The starting design is a nanobody, a single antibody domain, that sits against a mostly helical patch of its target, a LysR family transcriptional regulator from Dehalococcoidia. The target sequence may represent just one domain. Every structure and binding effect described here is a computational prediction rather than a measurement.

Target sequence: MESRKKKTGKVVKAGAEKRSRVKYRAQGKVWMEKEGEVYMGWGRVELLERIGIYGSIAAAARSMNMSYRNAWLEVDEMNRLAPTPLVEKETGGVGGGNARLTAEGQGIIEEYNELTRKFHEFLKRFA

Starting nanobody: QVQLQESGGGLVQAGGSLRLSCAASGNSISDYAVGWYRQAPGKEREFVAGIGDGITGYADSVKGRFTISRDNAKNTVYLQMNSLKPEDTAVYYCAATKIGSGQKYWGQGTQVTVSS

Co-folded model of the target and the binder:
């Protein structure tokens, strides 16, 4: 059932040439869960990295074309799931005061990137 | 892999100015987001300023006094520090991050000392 020709009249020349020229690479995504909830993935890791680079949730959100409200909620959720807060927020205002990445925040970035590196090395074995 | 070298530190009186340079080699600095960080004796390293993707960011303690900029032709990021205070005394480091890859490269640091 893999490949059926629509009719017995020739699929003129087309069928024999096509398959051997396609190369495939395995792709995938990896994320971390805590007790069934999504904890850390590529989007959240990127948000943390940018907070560490720009020093605020608002600037990080702008650099990702993400709303400030969504970025704030993502940080709050990550902090709730983490063993200790990943981001320390300043009390400077509701609109996006300064924030800094904690040691735990830096650690989870490194851990996720190592997981991703190993995952992609595994996937190369199927190329 | 990018290599970073800071320069431009030194001794300056309060109210003075310095310009730090973070010169990159090995790769184009335009492929990275670049930050300046500082560490005073006995304290943790802290964020000062960052630049990338058309965005700049500053720590509250330096806003209005420090300006980060990038010159891609010279493969260099700058930190212009004006109205310096004794509390700005620290070793200043630049770091380049290739976002999404987790690759982060640090310079070796340059000392800034602000005397009263």
């Amino acid at each position: 059932m893999e490949s059926r020709k629509k009719k017995t009249g020739k699929v003129v020349k087309a069928g024999a040439e096509k398959r051997s020229r396609v190369k495939y690479r395995a792709q995938g995504k990896v994320w971390m869960e805590k007790e069934g909830e999504v904890y850390m993935g590529w989007g959240r890791v990127e948000l943390l990295e940018r907070i560490g680079i720009y020093g605020s949730i608002a600037a990080a959100a702008r650099s990702m074309n993400m709303s400030y409200r969504n970025a704030w909620l993502e940080v709050d959720e990550m902090n709730r799931l983490a063993p200790t807060p990943l981001v320390e927020k300043e009390t400077g205002g509701v609109g996006g005061g300064n924030a800094r990445l904690t040691a735990e925040g830096q650690g989870i970035i490194e851990e996720y990137n190592e997981l991703t590196r190993k995952f992609h090395e595994f996937l190369k074995r199927f190329a | 892999q990018v290599q970073l070298q800071e320069s431009g530190g030194g001794l300056v009186q309060a109210g003075g100015s310095l310009r730090l340079s973070c010169a990159a080699s090995g790769n184009s600095i335009s492929d990275y987001a670049v930050g300046w960080y500082r560490q005073a004796p006995g304290k943790e390293r802290e964020f000062v300023a960052g630049i990338g993707d058309g965005i700049t960011g500053y720590a509250d303690s330096v806003k209005g006094r420090f300006t980060i900029s990038r010159d891609n032709a010279k493969n260099t990021v700058y930190l212009q520090m004006n109205s310096l205070k004794p509390e700005d005394t620290a070793v200043y480091y630049c770091a380049a991050t290739k976002i999404g890859s987790g690759q982060k490269y640090w310079g070796q640091g340059t000392q800034v000392t602000v005397s009263s």

Residues are numbered sequentially along each chain, not by an antibody scheme. The nanobody uses its framework and all three binding loops, CDR1 to CDR3. Its Ala33, Phe47, Thr97 and Ile99 gather around target Ile53, while its Phe47, Gly52 and Ile55 meet target Tyr54. Nanobody Tyr37 hydrogen-bonds to the backbone of target Gly52, and nanobody Asp53 forms a salt bridge with target Arg50.

Mutations are always in the nanobody. Each candidate is made from, and compared with, the parent sequence, meaning the best design so far.

## Candidate 1

What happens when Gly50 goes to Ser in CDR2 and Lys104 to His in CDR3?

The candidate scores far below the parent sequence, which stays. Gly50 grazes target Ile53 and Tyr54, whereas Lys104 has no steady partner. Even a small side chain at 50 may crowd the interface, but no reliable pose emerges to confirm this.

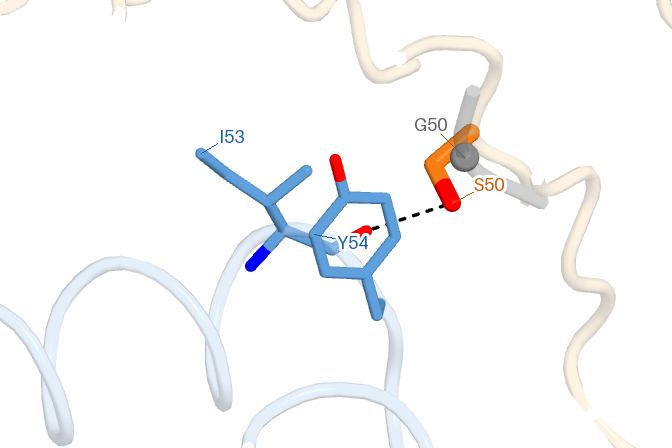
Gly50 to Ser near target Ile53 and Tyr54, with the old side chain in gray, the new in orange and target residues in blue. Dashes in these pictures mark polar contacts in a single prediction; a bond that most other predictions lack is treated as absent in the text.

## Candidate 2

How do Ile51 to Val and Asp53 to Tyr in CDR2 fare alongside Thr97 to Ser in CDR3?

The predicted effect is strongly negative, and they are dropped. The complex cannot be modelled with confidence. Tyrosine lacks the charge that pairs Asp53 with target Arg50, while the smaller valine and serine offer less surface to target Tyr54 and Ile53, respectively. Any of these could contribute.

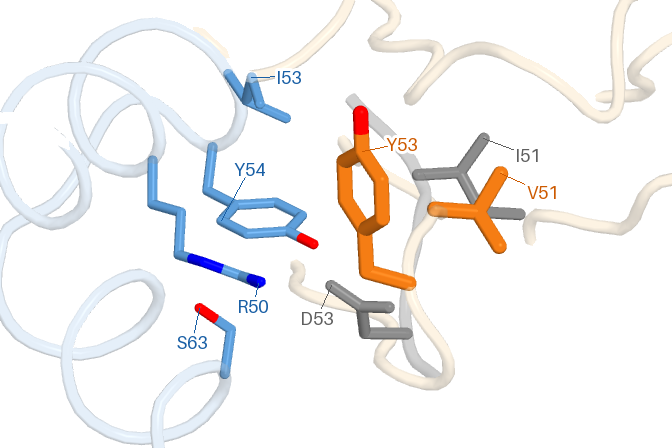
Asp53 to Tyr and Ile51 to Val, with target Arg50, Ile53 and Tyr54.

## Candidate 3

What follows from Gly52 to Val in CDR2, with Thr97 to Tyr and Ile99 to Trp in CDR3?

The set is computed to be very unfavorable and is discarded. In the parent sequence, Gly52 bonds through its backbone to target Tyr54, Thr97 rests on target Ile53, and Ile99 lies against target Glu46, Arg50 and Ile53. Enlarging all three may overfill this area, though the candidate has no dependable pose to inspect.

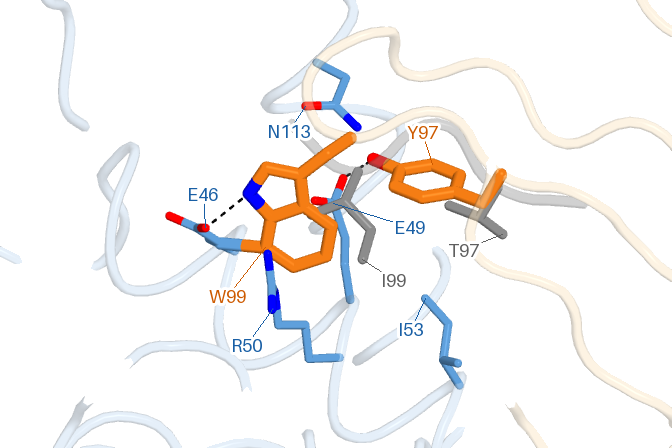
Ile99 to Trp and Thr97 to Tyr, with target Glu46, Glu49, Arg50 and Ile53.

## Candidate 4

Where does Ile55 to Gln in CDR2, paired with Thr97 to Ile in CDR3, leave the design?

It scores well below the parent sequence, by a large margin, and is not kept. Ile55 originally leans on target Tyr54 and Ser63, and Thr97 on target Ile53. One site becomes more polar and the other more hydrophobic, but the placement is too uncertain to explain the result.

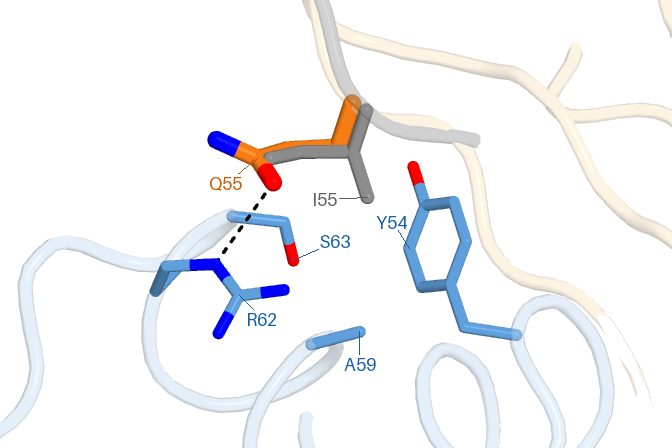
Ile55 to Gln, with target Tyr54, Arg62 and Ser63.

## Candidate 5

What is the effect of Gly50 to Lys in CDR2 and Gly102 to Val in CDR3?

The predicted effect is sharply negative, so the parent sequence stands. Nanobody Gly50 lightly touches target Ile53 and Tyr54, and Gly102 skims target Glu49 and Asn113. No credible pose remains. Glycine permits close approaches and unusual backbone angles, and either substitution might remove that freedom.

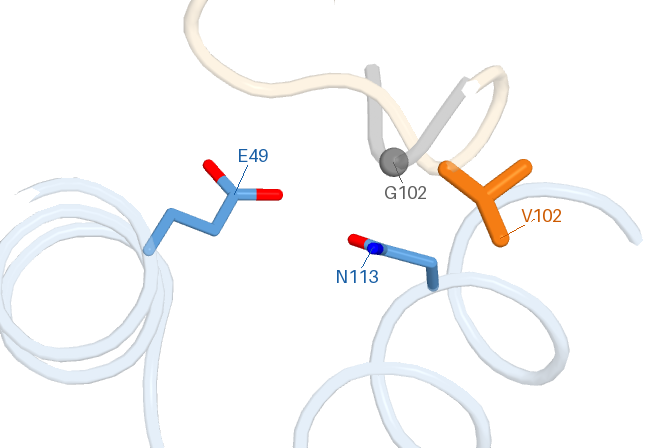
Gly102 to Val, laid onto the earlier pose beside target Glu49 and Asn113.

## Candidate 6

How does the design respond to Ala33 to Gly in CDR1, plus Thr97 to Arg and Gln103 to Lys in CDR3?

It scores above the parent sequence and takes its place. Arg97 retains threonine's contact with target Ile53, lies along target Glu49 and hydrogen-bonds to target Gln106. Arginine suits such a site because its long stem can pack while its tip donates hydrogen bonds. Nanobody Ile99 also gains contact with target Glu49.

Meanwhile, Gly33 only brushes target Ile53, nanobody Asp60 stops packing on target Asn98, and position 103 still has no steady partner. Arg97 is a plausible source of the gain, but it is not tested alone.

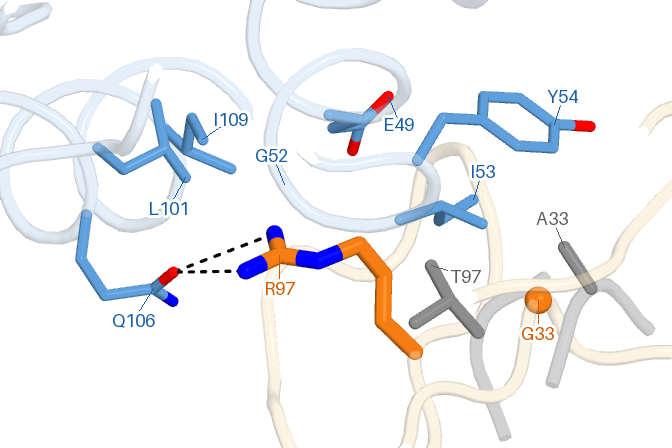
Thr97 to Arg and Ala33 to Gly, with target Glu49, Ile53 and Gln106.

## Candidate 7

What comes of Gly52 to Tyr in CDR2, together with Gly100 to Lys and Gly102 to Tyr in CDR3?

The combination is computed to be unfavorable and is left behind. Tyr52 keeps its backbone bond to target Tyr54 and adds packing nearby. Lys100 reaches target Trp42 and Val45 and forms a salt bridge with target Glu46. Tyr102 lies against target Asn113, Glu114 and Arg117, replacing glycine's backbone bond to target Gln106.

However, nanobody Asp53 loses its salt bridge to target Arg50, Ile99 loses packing on that arginine, and Arg97 loses packing on target Glu49. The new contacts apparently do not repay the disruption of existing ones.

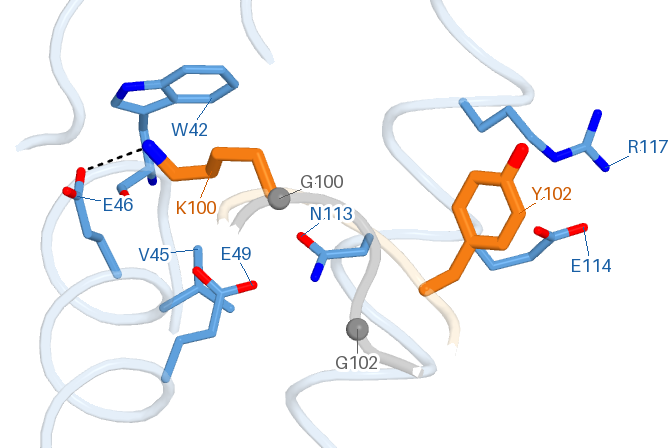
Gly100 to Lys and Gly102 to Tyr, with target Trp42, Glu46, Asn113 and Arg117.

## Candidate 8

How do the CDR3 neighbors Gly100 to His and Ser101 to Gln perform?

Their predicted effect is positive, and both enter the parent sequence. His100 preserves the backbone bond to target Glu49, while its ring packs against and hydrogen-bonds to target Trp42 and Glu46. A flat, polar ring is a good chemical match for this aromatic and acidic pair. Gln101, like serine, only grazes target Glu49 and Asn113, so histidine seems the likelier contributor.

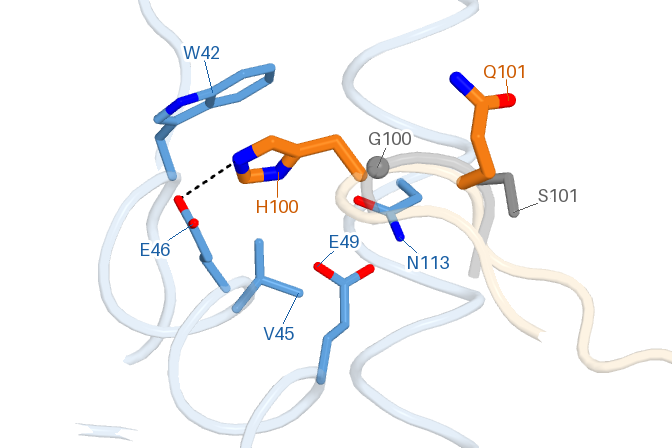
Gly100 to His and Ser101 to Gln, with target Trp42, Glu46, Glu49 and Asn113.

## Candidate 9

What does Lys104 to Gln in CDR3 do by itself?

The mutation is computed to be favorable and is carried forward. It removes a positive charge at the edge of the interface, but old and new side chains alike make only glancing contact with target Gln106. The contacts do not explain the gain.

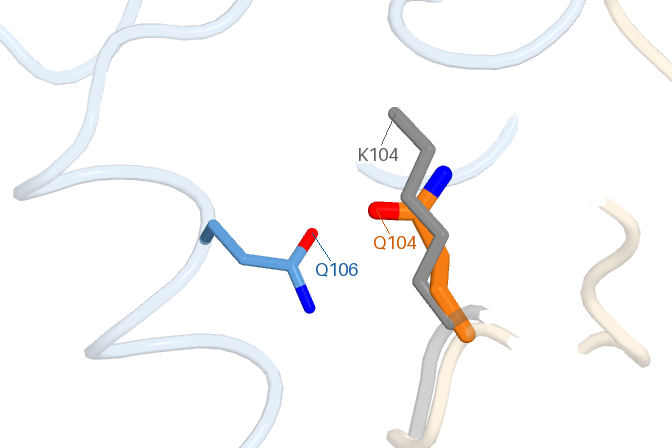
Lys104 to Gln beside target Gln106.

## Candidate 10

How does CDR2 respond to Gly52 to Tyr and Asp53 to Phe?

This candidate scores far below the parent sequence and is set aside. Its pose is unreliable. Phenylalanine cannot replace the salt bridge to target Arg50, and Tyr52 adds bulk where glycine's backbone meets target Tyr54. Since Tyr52 still allows a pose in candidate 7, suspicion leans toward losing Asp53, although the surrounding sequences differ.

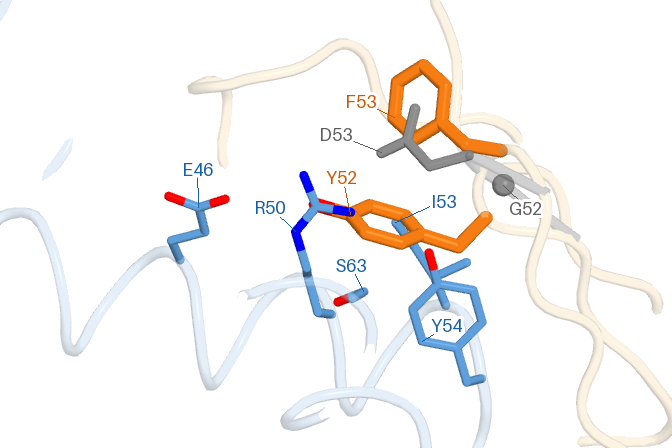
Gly52 to Tyr and Asp53 to Phe, laid onto the earlier pose with target Arg50, Ile53 and Tyr54.

## Candidate 11

What results from Ile99 to Glu and His100 to Val in CDR3?

The predicted effect is heavily negative, leaving the parent sequence unchanged. No trustworthy pose is found. Glutamate would put negative charge where Ile99 packs against target Glu46, Glu49 and Arg50, possibly repelling the two acids. Valine also lacks histidine's ability to hydrogen-bond to target Trp42 and Glu46.

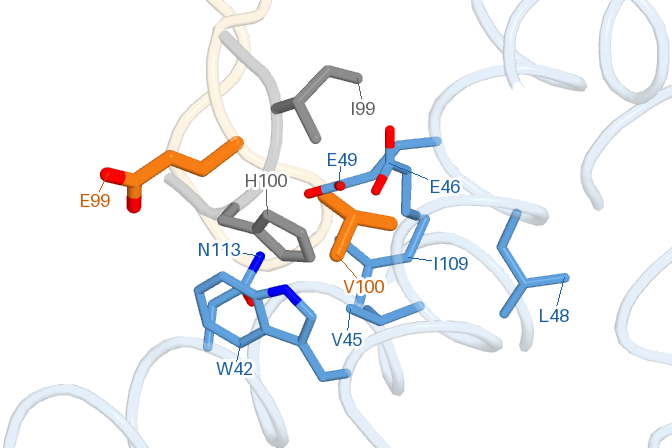
His100 to Val and Ile99 to Glu, laid onto the earlier pose with target Trp42, Glu46 and Glu49.

## Candidate 12

How does Gly57 to Lys in CDR2 fare alone?

It is computed to be highly unfavorable and is not retained. Gly57 just touches target Tyr54, and with lysine the nanobody cannot be placed confidently. This one mutation is responsible, perhaps because a long, charged side chain fits poorly here.

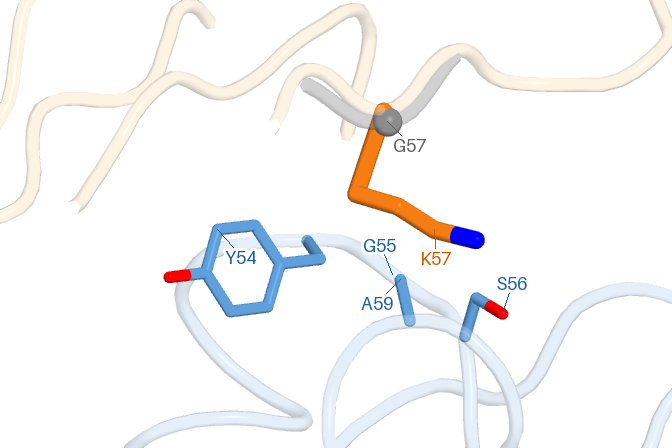
Gly57 to Lys, laid onto the earlier pose near target Tyr54, Gly55 and Ala59.

## Candidate 13

What about Gly57 to Asn and Ala59 to Asn, both in CDR2?

The pair scores about level with the parent sequence, which remains. Asn57 hydrogen-bonds to the backbone of target Tyr54 and packs against that residue and target Ala59, while nanobody Asn59 merely brushes target Glu90 and Asn98. Elsewhere, nanobody Phe47 loses packing on target Ile53, and Ile55 on target Arg62. Gains and losses may cancel, but position 57 evidently need not be glycine.

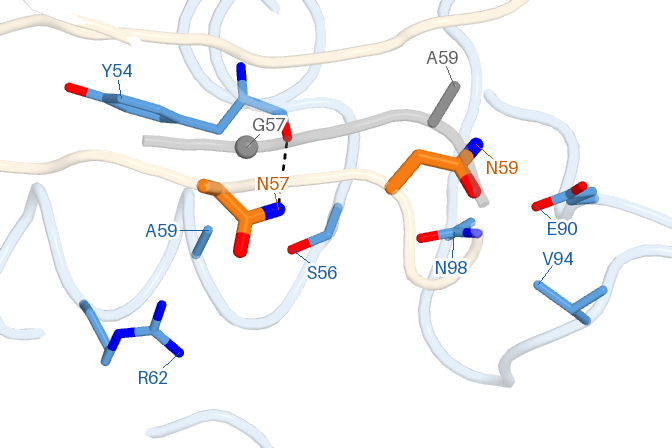
Gly57 to Asn and Ala59 to Asn, with target Tyr54, Ala59, Glu90 and Asn98.

## Candidate 14

What difference does Ile55 to Glu make in CDR2?

The predicted effect is roughly neutral, and isoleucine stays. Glutamate maintains the packing on target Tyr54, Arg62 and Ser63 and adds a salt bridge to Arg62. However, nanobody Gly52 loses its backbone bond to target Tyr54, which may offset the new charge pair.

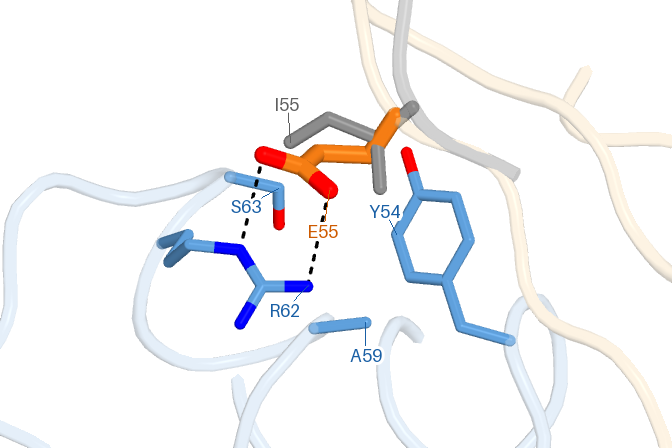
Ile55 to Glu, with target Tyr54, Arg62 and Ser63.

## Candidate 15

How does His100 to Met in CDR3 compare?

Methionine scores below the parent sequence, so histidine is kept. Met100 still packs against target Trp42 and Glu46, adds target Val45 and holds the backbone bond to target Glu49. The side-chain hydrogen bonds to Trp42 and Glu46 are gone, suggesting that this site rewards polar bonding as well as packing.

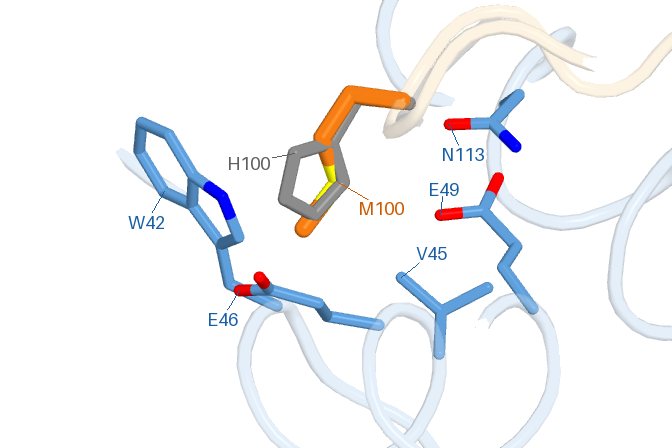
His100 to Met, with target Trp42, Val45 and Glu46.

## Candidate 16

What happens with Gly50 to Thr in CDR2 and Gln104 to Ile in CDR3?

The pair is computed to be strongly unfavorable and is dropped. Both side chains make closer contacts: Thr50 bonds to the backbone of target Ile53 and packs on target Tyr54, and Ile104 rests on target Gln106.

Yet nanobody Tyr37 loses its bond to target Gly52, and Phe47 trades target Ile53 and Tyr54 for target Arg100. Threonine may wedge the framework away, a cost that new hydrogen bonds elsewhere in CDR2 apparently fail to cover.

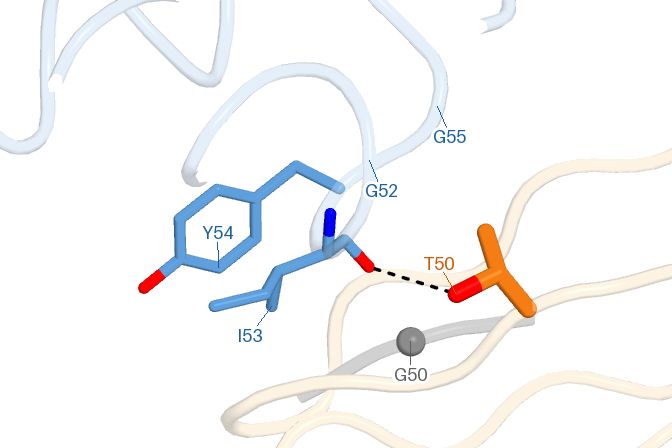
Gly50 to Thr, with target Gly52, Ile53 and Tyr54.

## Candidate 17

What is the outcome of Tyr58 to Arg in CDR2?

Its predicted effect is negligible, and the parent sequence is retained. Both residues only skim target Tyr54 and Asn98, which probably explains why such different chemistry matters so little.

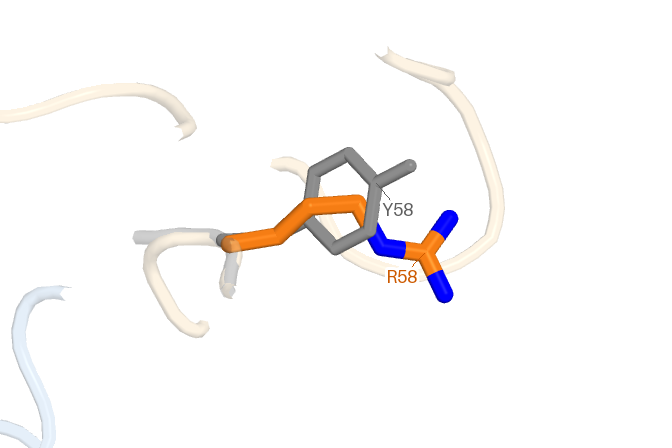
Tyr58 to Arg, with no target residue near enough to be drawn.

## Candidate 18

Where do Arg97 to Ala and Ile99 to Gln in CDR3 lead?

The candidate scores far below the parent sequence and is not adopted. The pose shifts, with Ala97 now against target Tyr54 and Gln99 against target Gly55. Their former contacts with the helix bearing target Glu49, and the bond to target Gln106, disappear. Nanobody His100 also stops packing on target Trp42 and Glu46. Together, Arg97 and Ile99 appear to hold CDR3 in place.

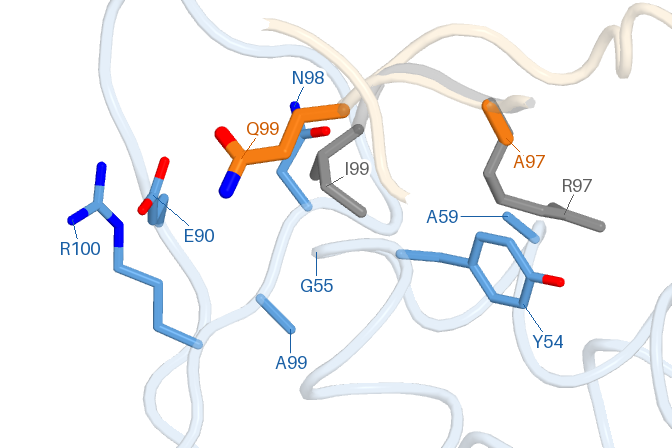
Ile99 to Gln and Arg97 to Ala, with the old nanobody laid onto the new pose near target Tyr54 and Gly55.

## The resulting design

The best design is candidate 9, which scores far above the start and has a confidently predicted interface. It carries Ala33 to Gly, Thr97 to Arg, Gly100 to His, Ser101 to Gln, Gln103 to Lys and Lys104 to Gln.

Final nanobody: QVQLQESGGGLVQAGGSLRLSCAASGNSISDYGVGWYRQAPGKEREFVAGIGDGITGYADSVKGRFTISRDNAKNTVYLQMNSLKPEDTAVYYCAARKIHQGKQYWGQGTQVTVSS

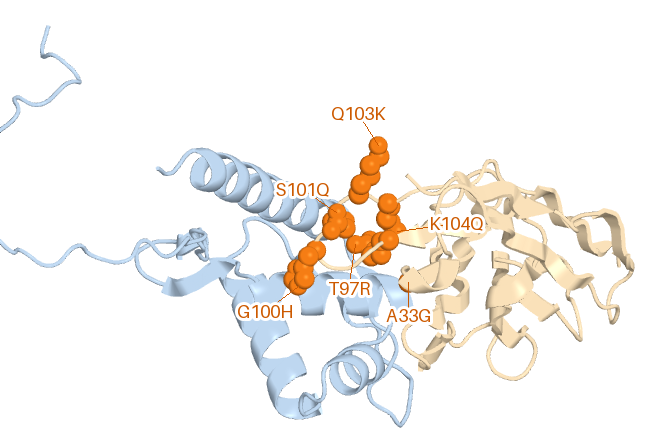
The whole final complex, with the target in pale blue, the nanobody in pale orange and side chains that differ from the start as orange spheres.

## What this target wants

The predictions favor a CDR3 that combines packing with hydrogen bonding along the target's helices. That means a long donor such as Arg97 reaching target Gln106, a hydrophobic Ile99 across target Glu46, Glu49 and Arg50, and a polar ring such as His100 at target Trp42 and Glu46. Glutamine is preferred to lysine at nanobody position 104, for reasons that remain unclear.

They also favor keeping the framework aromatics Tyr37 and Phe47 against target residues 52 to 55, glycine at nanobody positions 50 and 52, and an acidic Asp53 facing target Arg50. The evidence for these comes from contacts and combined mutations. There is more latitude at nanobody position 55, which accepts isoleucine or glutamate, and at 58, which accepts tyrosine or arginine.

The predictions argue against lysine at nanobody position 57, a purely hydrophobic side chain at 100, and added bulk that gains contacts by displacing those already holding the complex together.